Client: Which surface of my target, an ASCH domain protein from Bacilli, does this minibinder cover?

The target: MNERKTHELKILPEYFTAVASGIKRFEIRKNDRGYNVGDILRLNEYENGKYTGNVHVVEITYITDYAQQDNFVVLGIK

The starting binder: NEELIAEYEKILKEFEELAKDPKERRKGIYSAMDLFNAIFDAAQDPKLSKKERKKFDKLLVRLAKVYLALGGSSGDDDDQ

Structure prediction before any mutation:
Amino acid sequence: MNERKTHELKILPEYFTAVASGIKRFEIRKNDRGYNVGDILRLNEYENGKYTGNVHVVEITYITDYAQQDNFVVLGIK
Amino acid sequence: NEELIAEYEKILKEFEELAKDPKERRKGIYSAMDLFNAIFDAAQDPKLSKKERKKFDKLLVRLAKVYLALGGSSGDDDDQ
């Protein structure tokens, strides 16, 4: 199975910079999109209701297993 | 890996205390990022038992809650 999903996500400028620089290698997101290891995240910088035009692309490397936890997932990214 | 898990639990408790002090939050956010990175790296070890993997997942969820309390962002429009 080589079908890889690409997810479009919004990210605030401070955290966009942190991900792009490599110091933030995770994302905390609502578990409402069916994330899988190997999927691609397009992190679209977004501020004040508007896309800035900057995008950073990462791959999901890890997903927490939490069937009885909060409604979010913690994703490892590279 | 039991020693490593115990070490991460100790560090995580320190972050939980930092979340109570507004003066330390900015510093705590970036240090929490370092801990996330370390735990994710350790959790991808193929030699981990299922029990150990479950402990790492619990640490990651607990750290996520602290990160958000420190003022970290999940990045969605609907983020709190």

Consultant: It covers a largely hydrophobic patch of strands, including target F26, I28, Y62, F72 and V74, bordered by charged loops and a helix bearing E14 and Y15. The 80-residue binder lays its second and third helices across this patch, followed by a loop tail. Nothing here comes from an assay: structures and binding outcomes alike are computed.

Client: Call the best design so far the reference; substitutions are always in the binder. Estimate whether Q44P, Y67E and G75S together improve, impair or maintain binding. Q44 touches target Y62, Y67 lies against F26 and I28, and the G75 backbone hydrogen-bonds to R29.

Consultant: They are predicted to impair it severely. No reliable bound arrangement emerges, so the new contacts are unknown. Proline may disrupt the second helix, and glutamate probably suits the hydrophobic patch poorly, but their effects cannot be separated.

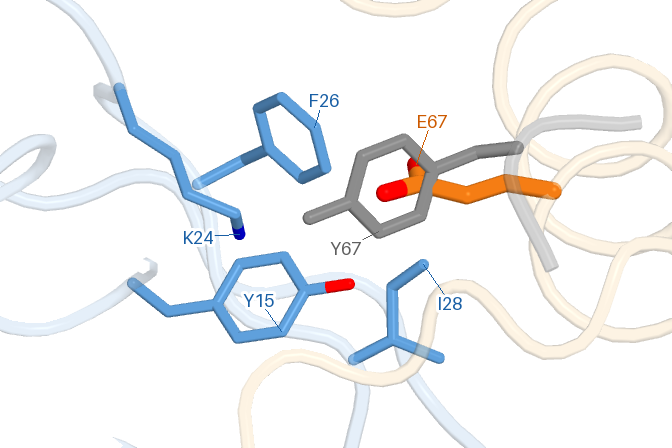
Binder Y67E is shown with target Y15, K24, F26 and I28, with the old side chain gray, the new one orange and target residues blue. The close-ups each come from a single predicted structure, whose polar contacts are dashed; the text goes by what most predictions agree on, which may be fewer bonds.

Client: What is your verdict on Q44M, G75L and D79N: help, hindrance or neither? Again Q44 meets target Y62 and G75 meets R29, while D79 has no regular partner.

Consultant: A predicted help, so this candidate becomes the reference. M44 rests against target T61 and Y62, L75 reaches I11, and N79 stays free. Added hydrophobic contact plausibly explains the gain, though no single substitution can take credit.

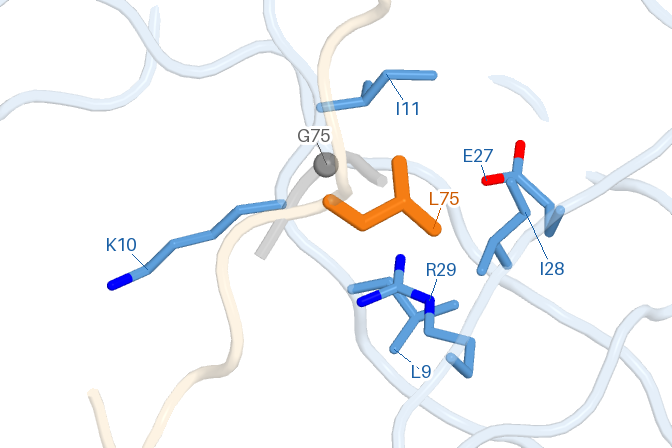
Binder G75L is shown with target L9, K10, I11, E27, I28 and R29.

Client: Do F15L, F36V and N79D compromise binding relative to the reference? Only F36, in the second helix, has steady target contacts, with F26, I28 and V74.

Consultant: No, predicted binding roughly matches the reference, which stays. V36 keeps only target F26, suggesting that the ring's longer reach is dispensable.

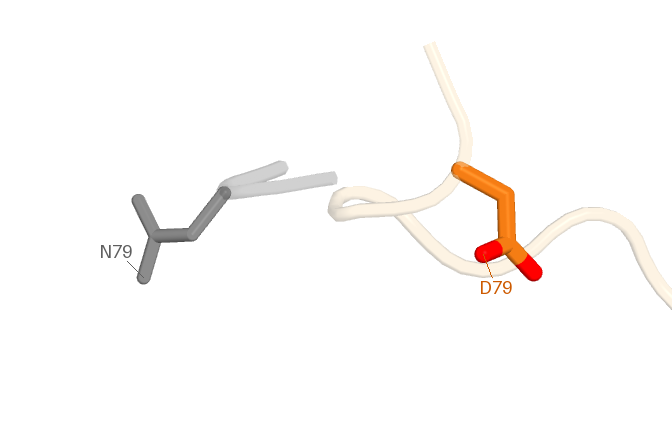
Binder N79D is shown with the old binder overlaid on the new pose and no target residue near enough to draw.

Client: Before I order A43F, R53V and L60V, do they hurt binding? All three original residues contact target Y62, R53 through a hydrogen bond, and L60 also touches T64.

Consultant: Yes, modelled binding suffers. F43 still meets target Y62, but V53 only grazes it and V60 sits against T64 and V74. A looser hold on Y62 may contribute, as may the loss of binder R26 and Y30 contacts with target E14.

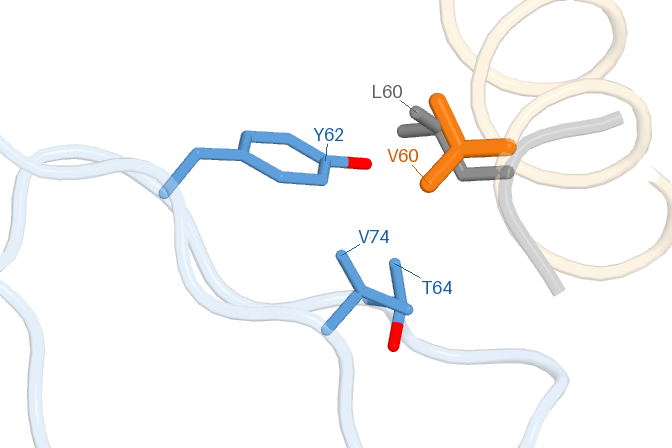
Binder L60V is shown with target Y62, T64 and V74.

Client: Estimate the effect of S73G alone. This tail serine leans on target Y15 and hydrogen-bonds to it through the backbone.

Consultant: It is expected to improve binding and is carried forward. G73 hardly meets Y15, but binder L75 gains target I28, and binder D78 forms a salt bridge with K10. Glycine's flexibility probably lets the tail settle more favorably.

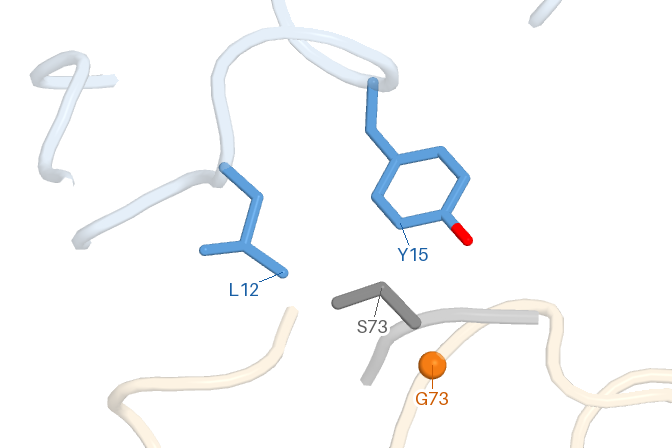
Binder S73G is shown with target L12 and Y15.

Client: Are A43V, M44P and D57N a help, a hindrance or neither? A43 touches target Y62, and M44 touches T61 and Y62. D57, in the third helix, lies against Y62 and T64 and hydrogen-bonds to Y62 and the D65 backbone.

Consultant: A hindrance, by prediction. V43 and N57 retain target Y62, but N57 loses T64 and D65, and P44 has no lasting contact. Proline may distort the helix, and any relief of repulsion from target D65 apparently fails to compensate.

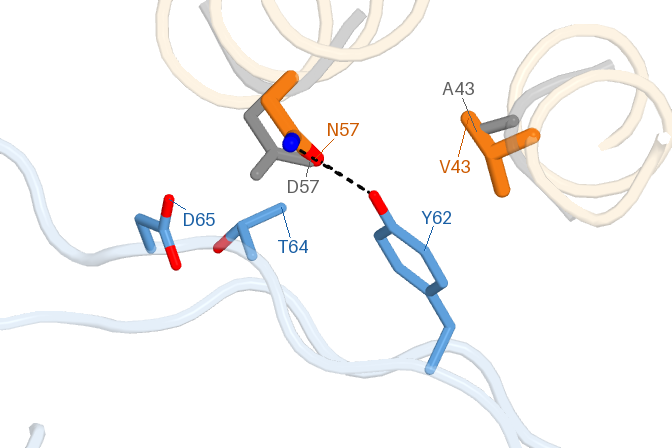
Binder D57N and A43V are shown with target Y62, T64 and D65.

Client: Do D57Y, L68I and D78V compromise binding? D57 holds those same partners, L68 touches target I28, and D78 pairs with K10.

Consultant: Yes, predicted binding falls sharply, and no trustworthy complex is available to inspect. Crowding at binder position 57 and removal of the tail's salt bridge are possible causes.

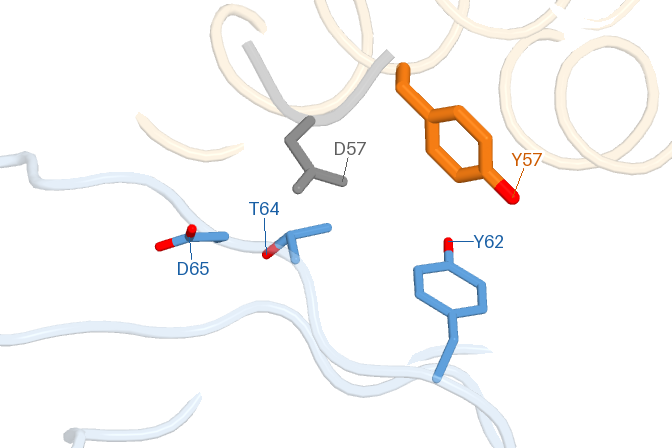
Binder D57Y is shown with target Y62, T64 and D65.

Client: Before A64R goes on the order sheet, does it hurt? This third-helix alanine sits against target I28 and F72.

Consultant: Yes, computed binding suffers. R64 keeps both, adds target V74 and forms a salt bridge with D70. However, binder K65 loses D70 and F72, and binder V61 also loses F72. The long arginine seems to gain contacts by displacing its neighbors.

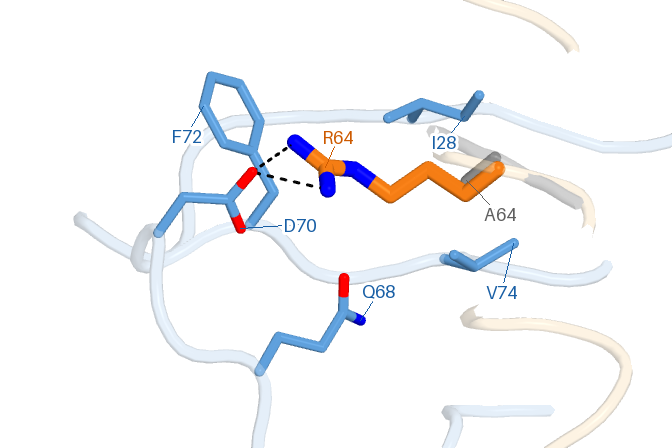
Binder A64R is shown with target I28, Q68, D70, F72 and V74.

Client: Estimate what D57Y, D77E and N79G do together. D57 engages target Y62, T64 and D65; D77 skims K10, R29 and R33; N79 now rests on L12.

Consultant: They are predicted to impair binding greatly. Y57 lies against target Y62 and Y66 without the aspartate's hydrogen bonds, E77 only brushes K10, and G79 loses L12. Binder F40 also leaves target F26 and V74. Both candidates containing D57Y fare very poorly, which suggests a bad fit for the ring, although neither isolates it.

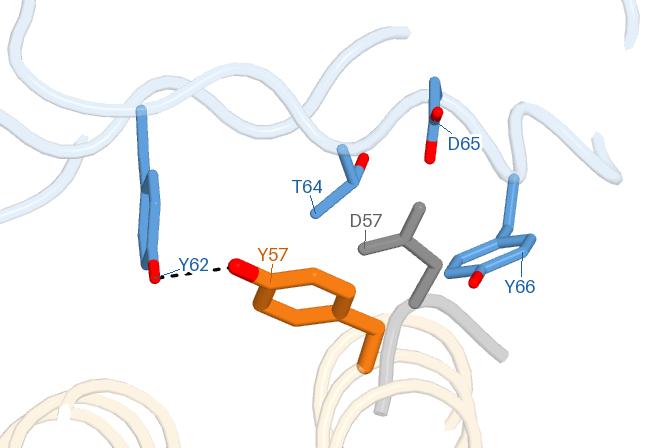
Binder D57Y is shown with target Y62, T64, D65 and Y66.

Client: Could I have your verdict on L60I with Q80V? L60 touches target Y62 and T64. The terminal Q80 touches R29 and hydrogen-bonds with the backbones of L12 and I28.

Consultant: A predicted hindrance. I60 trades target Y62 for V74 while keeping T64, and V80 disengages. Like valine earlier, isoleucine branches near the backbone and may reach Y62 less easily, but the released tail could matter as much.

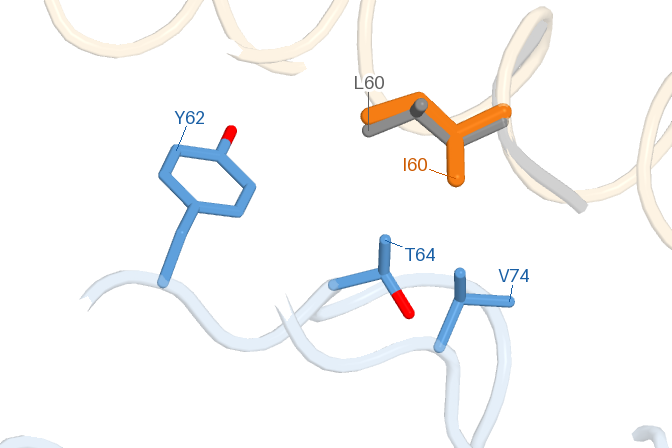
Binder L60I is shown with target Y62, T64 and V74.

Client: Does F36L compromise binding, given that the ring contacts target F26, I28 and V74?

Consultant: No, it about matches the reference in the predictions, and F36 stays. L36 touches only target F26, while binder A64 picks up V74. A smaller hydrophobic residue appears sufficient here.

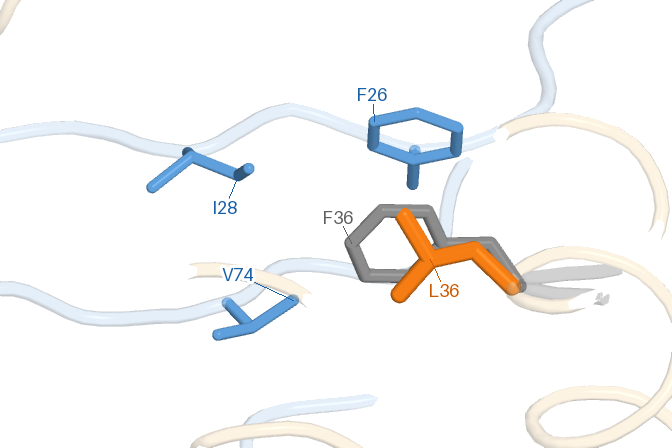
Binder F36L is shown with target F26, I28 and V74.

Client: Before I order R26M, does it hurt binding? This loop arginine makes a salt bridge with target E14 and a hydrogen bond with Y15.

Consultant: Yes, binding is expected to suffer. M26 scarcely reaches E14, and the bridge from binder D78 to target K10 also disappears. The likely reason is that methionine offers neither arginine's charge nor its hydrogen-bond donors.

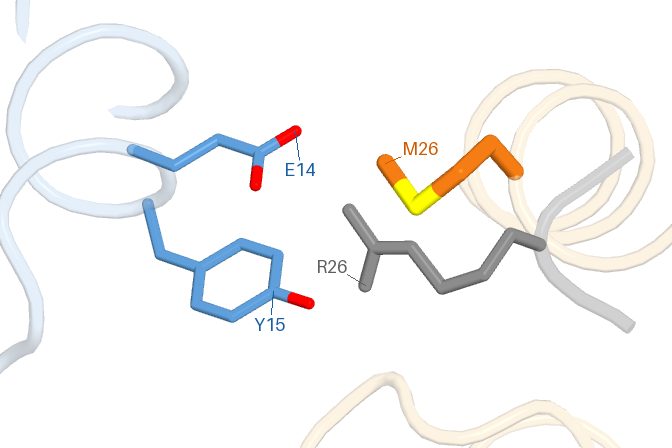
Binder R26M is shown with target E14 and Y15.

Client: Estimate whether F36I with A43W improves, impairs or maintains binding. F36 covers target F26, I28 and V74, and A43 adjoins Y62.

Consultant: The pair likely impairs it, as modelled. I36 keeps only target F26. W43 touches and hydrogen-bonds to Y62, but binder M44 loses T61 and Y62. Since smaller residues at position 36 are tolerated in other candidates, crowding by tryptophan is the likelier cause.

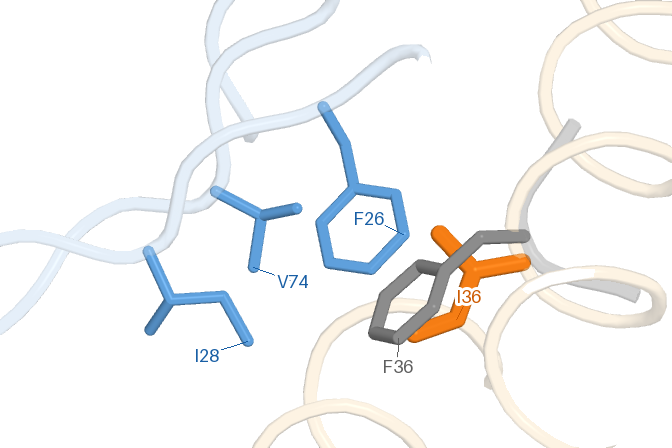
Binder F36I is shown with target F26, I28 and V74.

Client: Is R26N a help, a hindrance or neither? It replaces the same arginine facing target E14 and Y15.

Consultant: A computed hindrance. N26 finds no stable partner, binder Y30 loses target I23 and its hydrogen bond to E14, and binder M33 loses Y15. Together with R26M, this suggests that the site needs both length and positive charge.

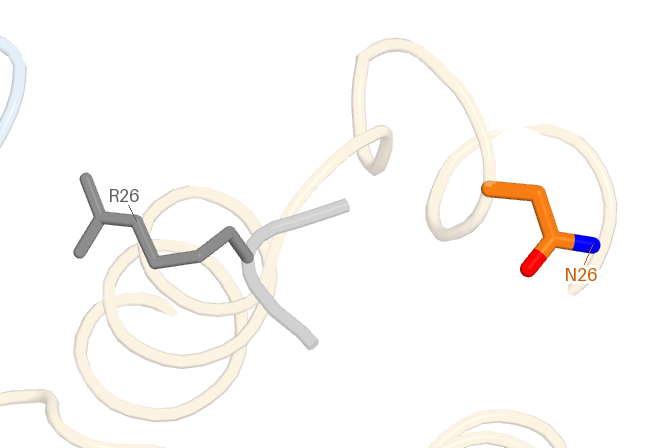
Binder R26N is shown with the old binder overlaid on the new pose and no target residue within drawing range.

Client: Do F36V, N37H and L75F compromise binding? F36 has its usual partners. N37 touches target R25 and hydrogen-bonds to the I23 and R25 backbones, while binder L75 now nestles among target I28, R29, K30 and F72.

Consultant: Yes, by a large predicted margin. V36 keeps only target F26. H37 meets R25 and F26 but loses the I23 bond, and F75 merely brushes R29. Because F36V also appears in a neutral candidate, poor fit of the new rings is the more plausible explanation.

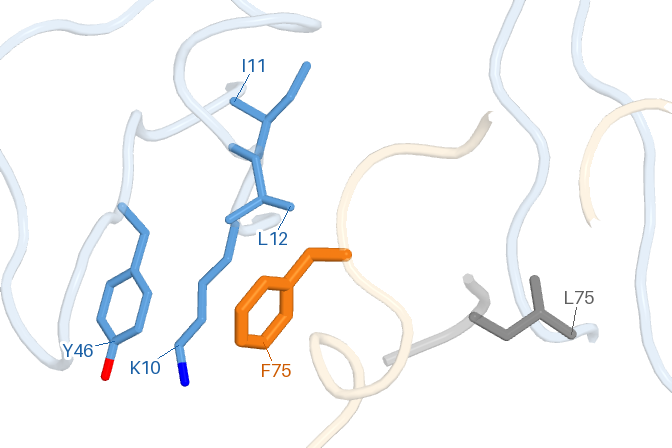
Binder L75F is shown with target K10, I11, L12 and Y46, with the old binder overlaid on the new pose.

Client: Before I add K65Y to the order, does it hurt? The third-helix lysine forms a salt bridge with target D70 and lies along F72.

Consultant: Yes, predicted binding suffers. Y65 touches both, but a hydrogen bond replaces the salt bridge, so charge pairing probably matters. Across the interface, binder R26 and Y30 also lose their bonds to target E14.

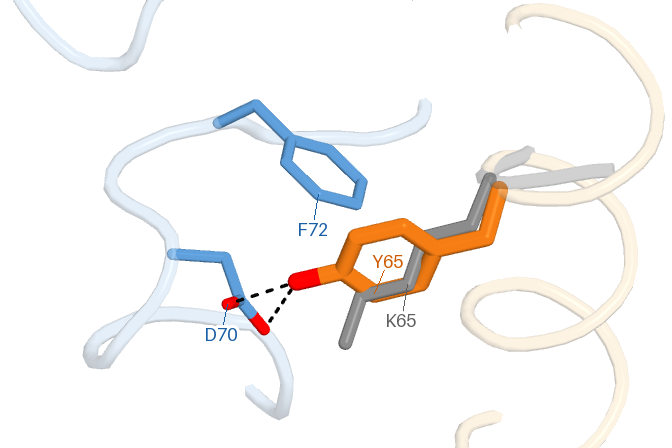
Binder K65Y is shown with target D70 and F72.

Client: Estimate the effect of G71F. The backbone of this loop glycine hydrogen-bonds to target Y15.

Consultant: It is predicted to impair binding. F71 keeps that bond, so its own contacts do not explain the result. Elsewhere, links from binder Y30 to target E14, L60 to Y62 and D78 to K10 are lost, perhaps through a shift in the loop.

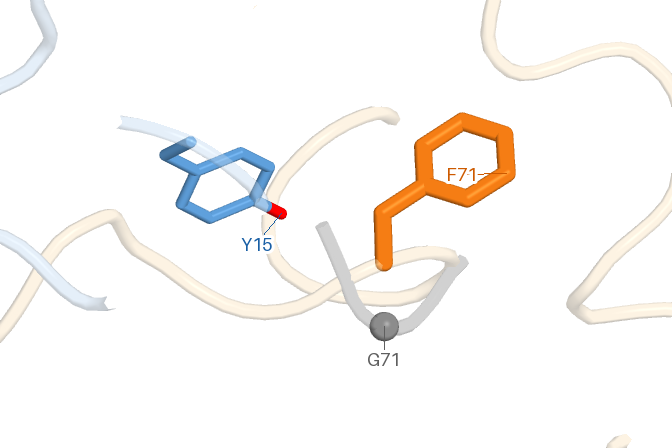
Binder G71F is shown with target Y15.

Client: What is your verdict on I29V with F40I, both in the second helix? I29 has no steady target contact, while F40 spans target F26, Y62, V74, L75 and G76.

Consultant: A predicted help, and both enter the reference. V29 remains out of contact, and I40 keeps only target Y62 and G76. Other contacts also lapse, including binder G71's bond to target Y15, so the contacts do not explain the gain. The helices may seat more comfortably, and either substitution could be responsible.

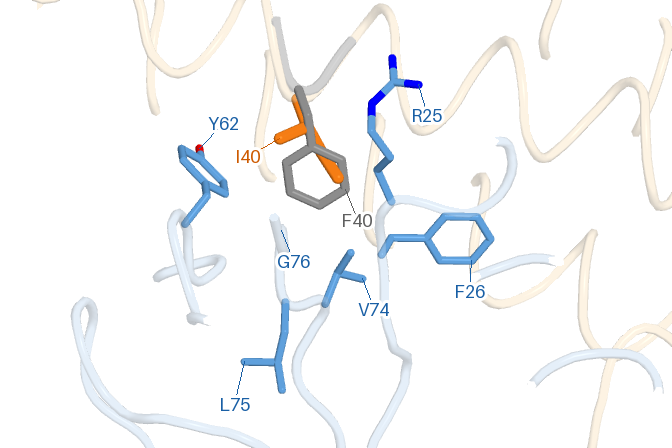
Binder F40I is shown with target R25, F26, Y62, V74, L75 and G76.

Client: Which design is best overall?

Consultant: The one carrying I29V, F40I, Q44M, S73G, G75L and D79N. Its predicted binding is far better than the start's, and its interface is modelled with confidence.

Its sequence: NEELIAEYEKILKEFEELAKDPKERRKGVYSAMDLFNAIIDAAMDPKLSKKERKKFDKLLVRLAKVYLALGGGSLDDDNQ

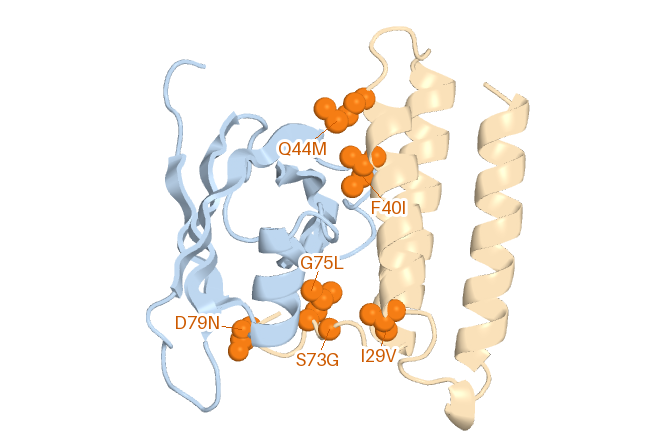
The whole final complex is shown with the target pale blue, the binder pale orange and side chains that differ from the start as orange spheres.

Client: So what does this target want from a binder?

Consultant: The predictions favor a hydrophobic center, with binder M33, F36 and Y67 around target F26, a small A64 against I28 and F72, and I40, A43, M44 and L60 around Y62. Position 36 tolerates smaller hydrophobic side chains.

At the rim, they favor matched polar partners: binder R26 and Y30 with target E14, N37 and D41 with R25, R53 and D57 with Y62, and K65 with D70. Of these, only R26 and K65 are supported by single substitutions. In the tail, they favor glycine at 71 and 73, leucine at 75, and aspartate at 78 facing target K10.

They disfavor removing the positive charge at binder position 26 or 65, or putting arginine at 64 or phenylalanine at 71. Less certainly, because these substitutions come in groups, they argue against proline at 44, valine or isoleucine at 60, and bulky rings at 43, 57 and 75.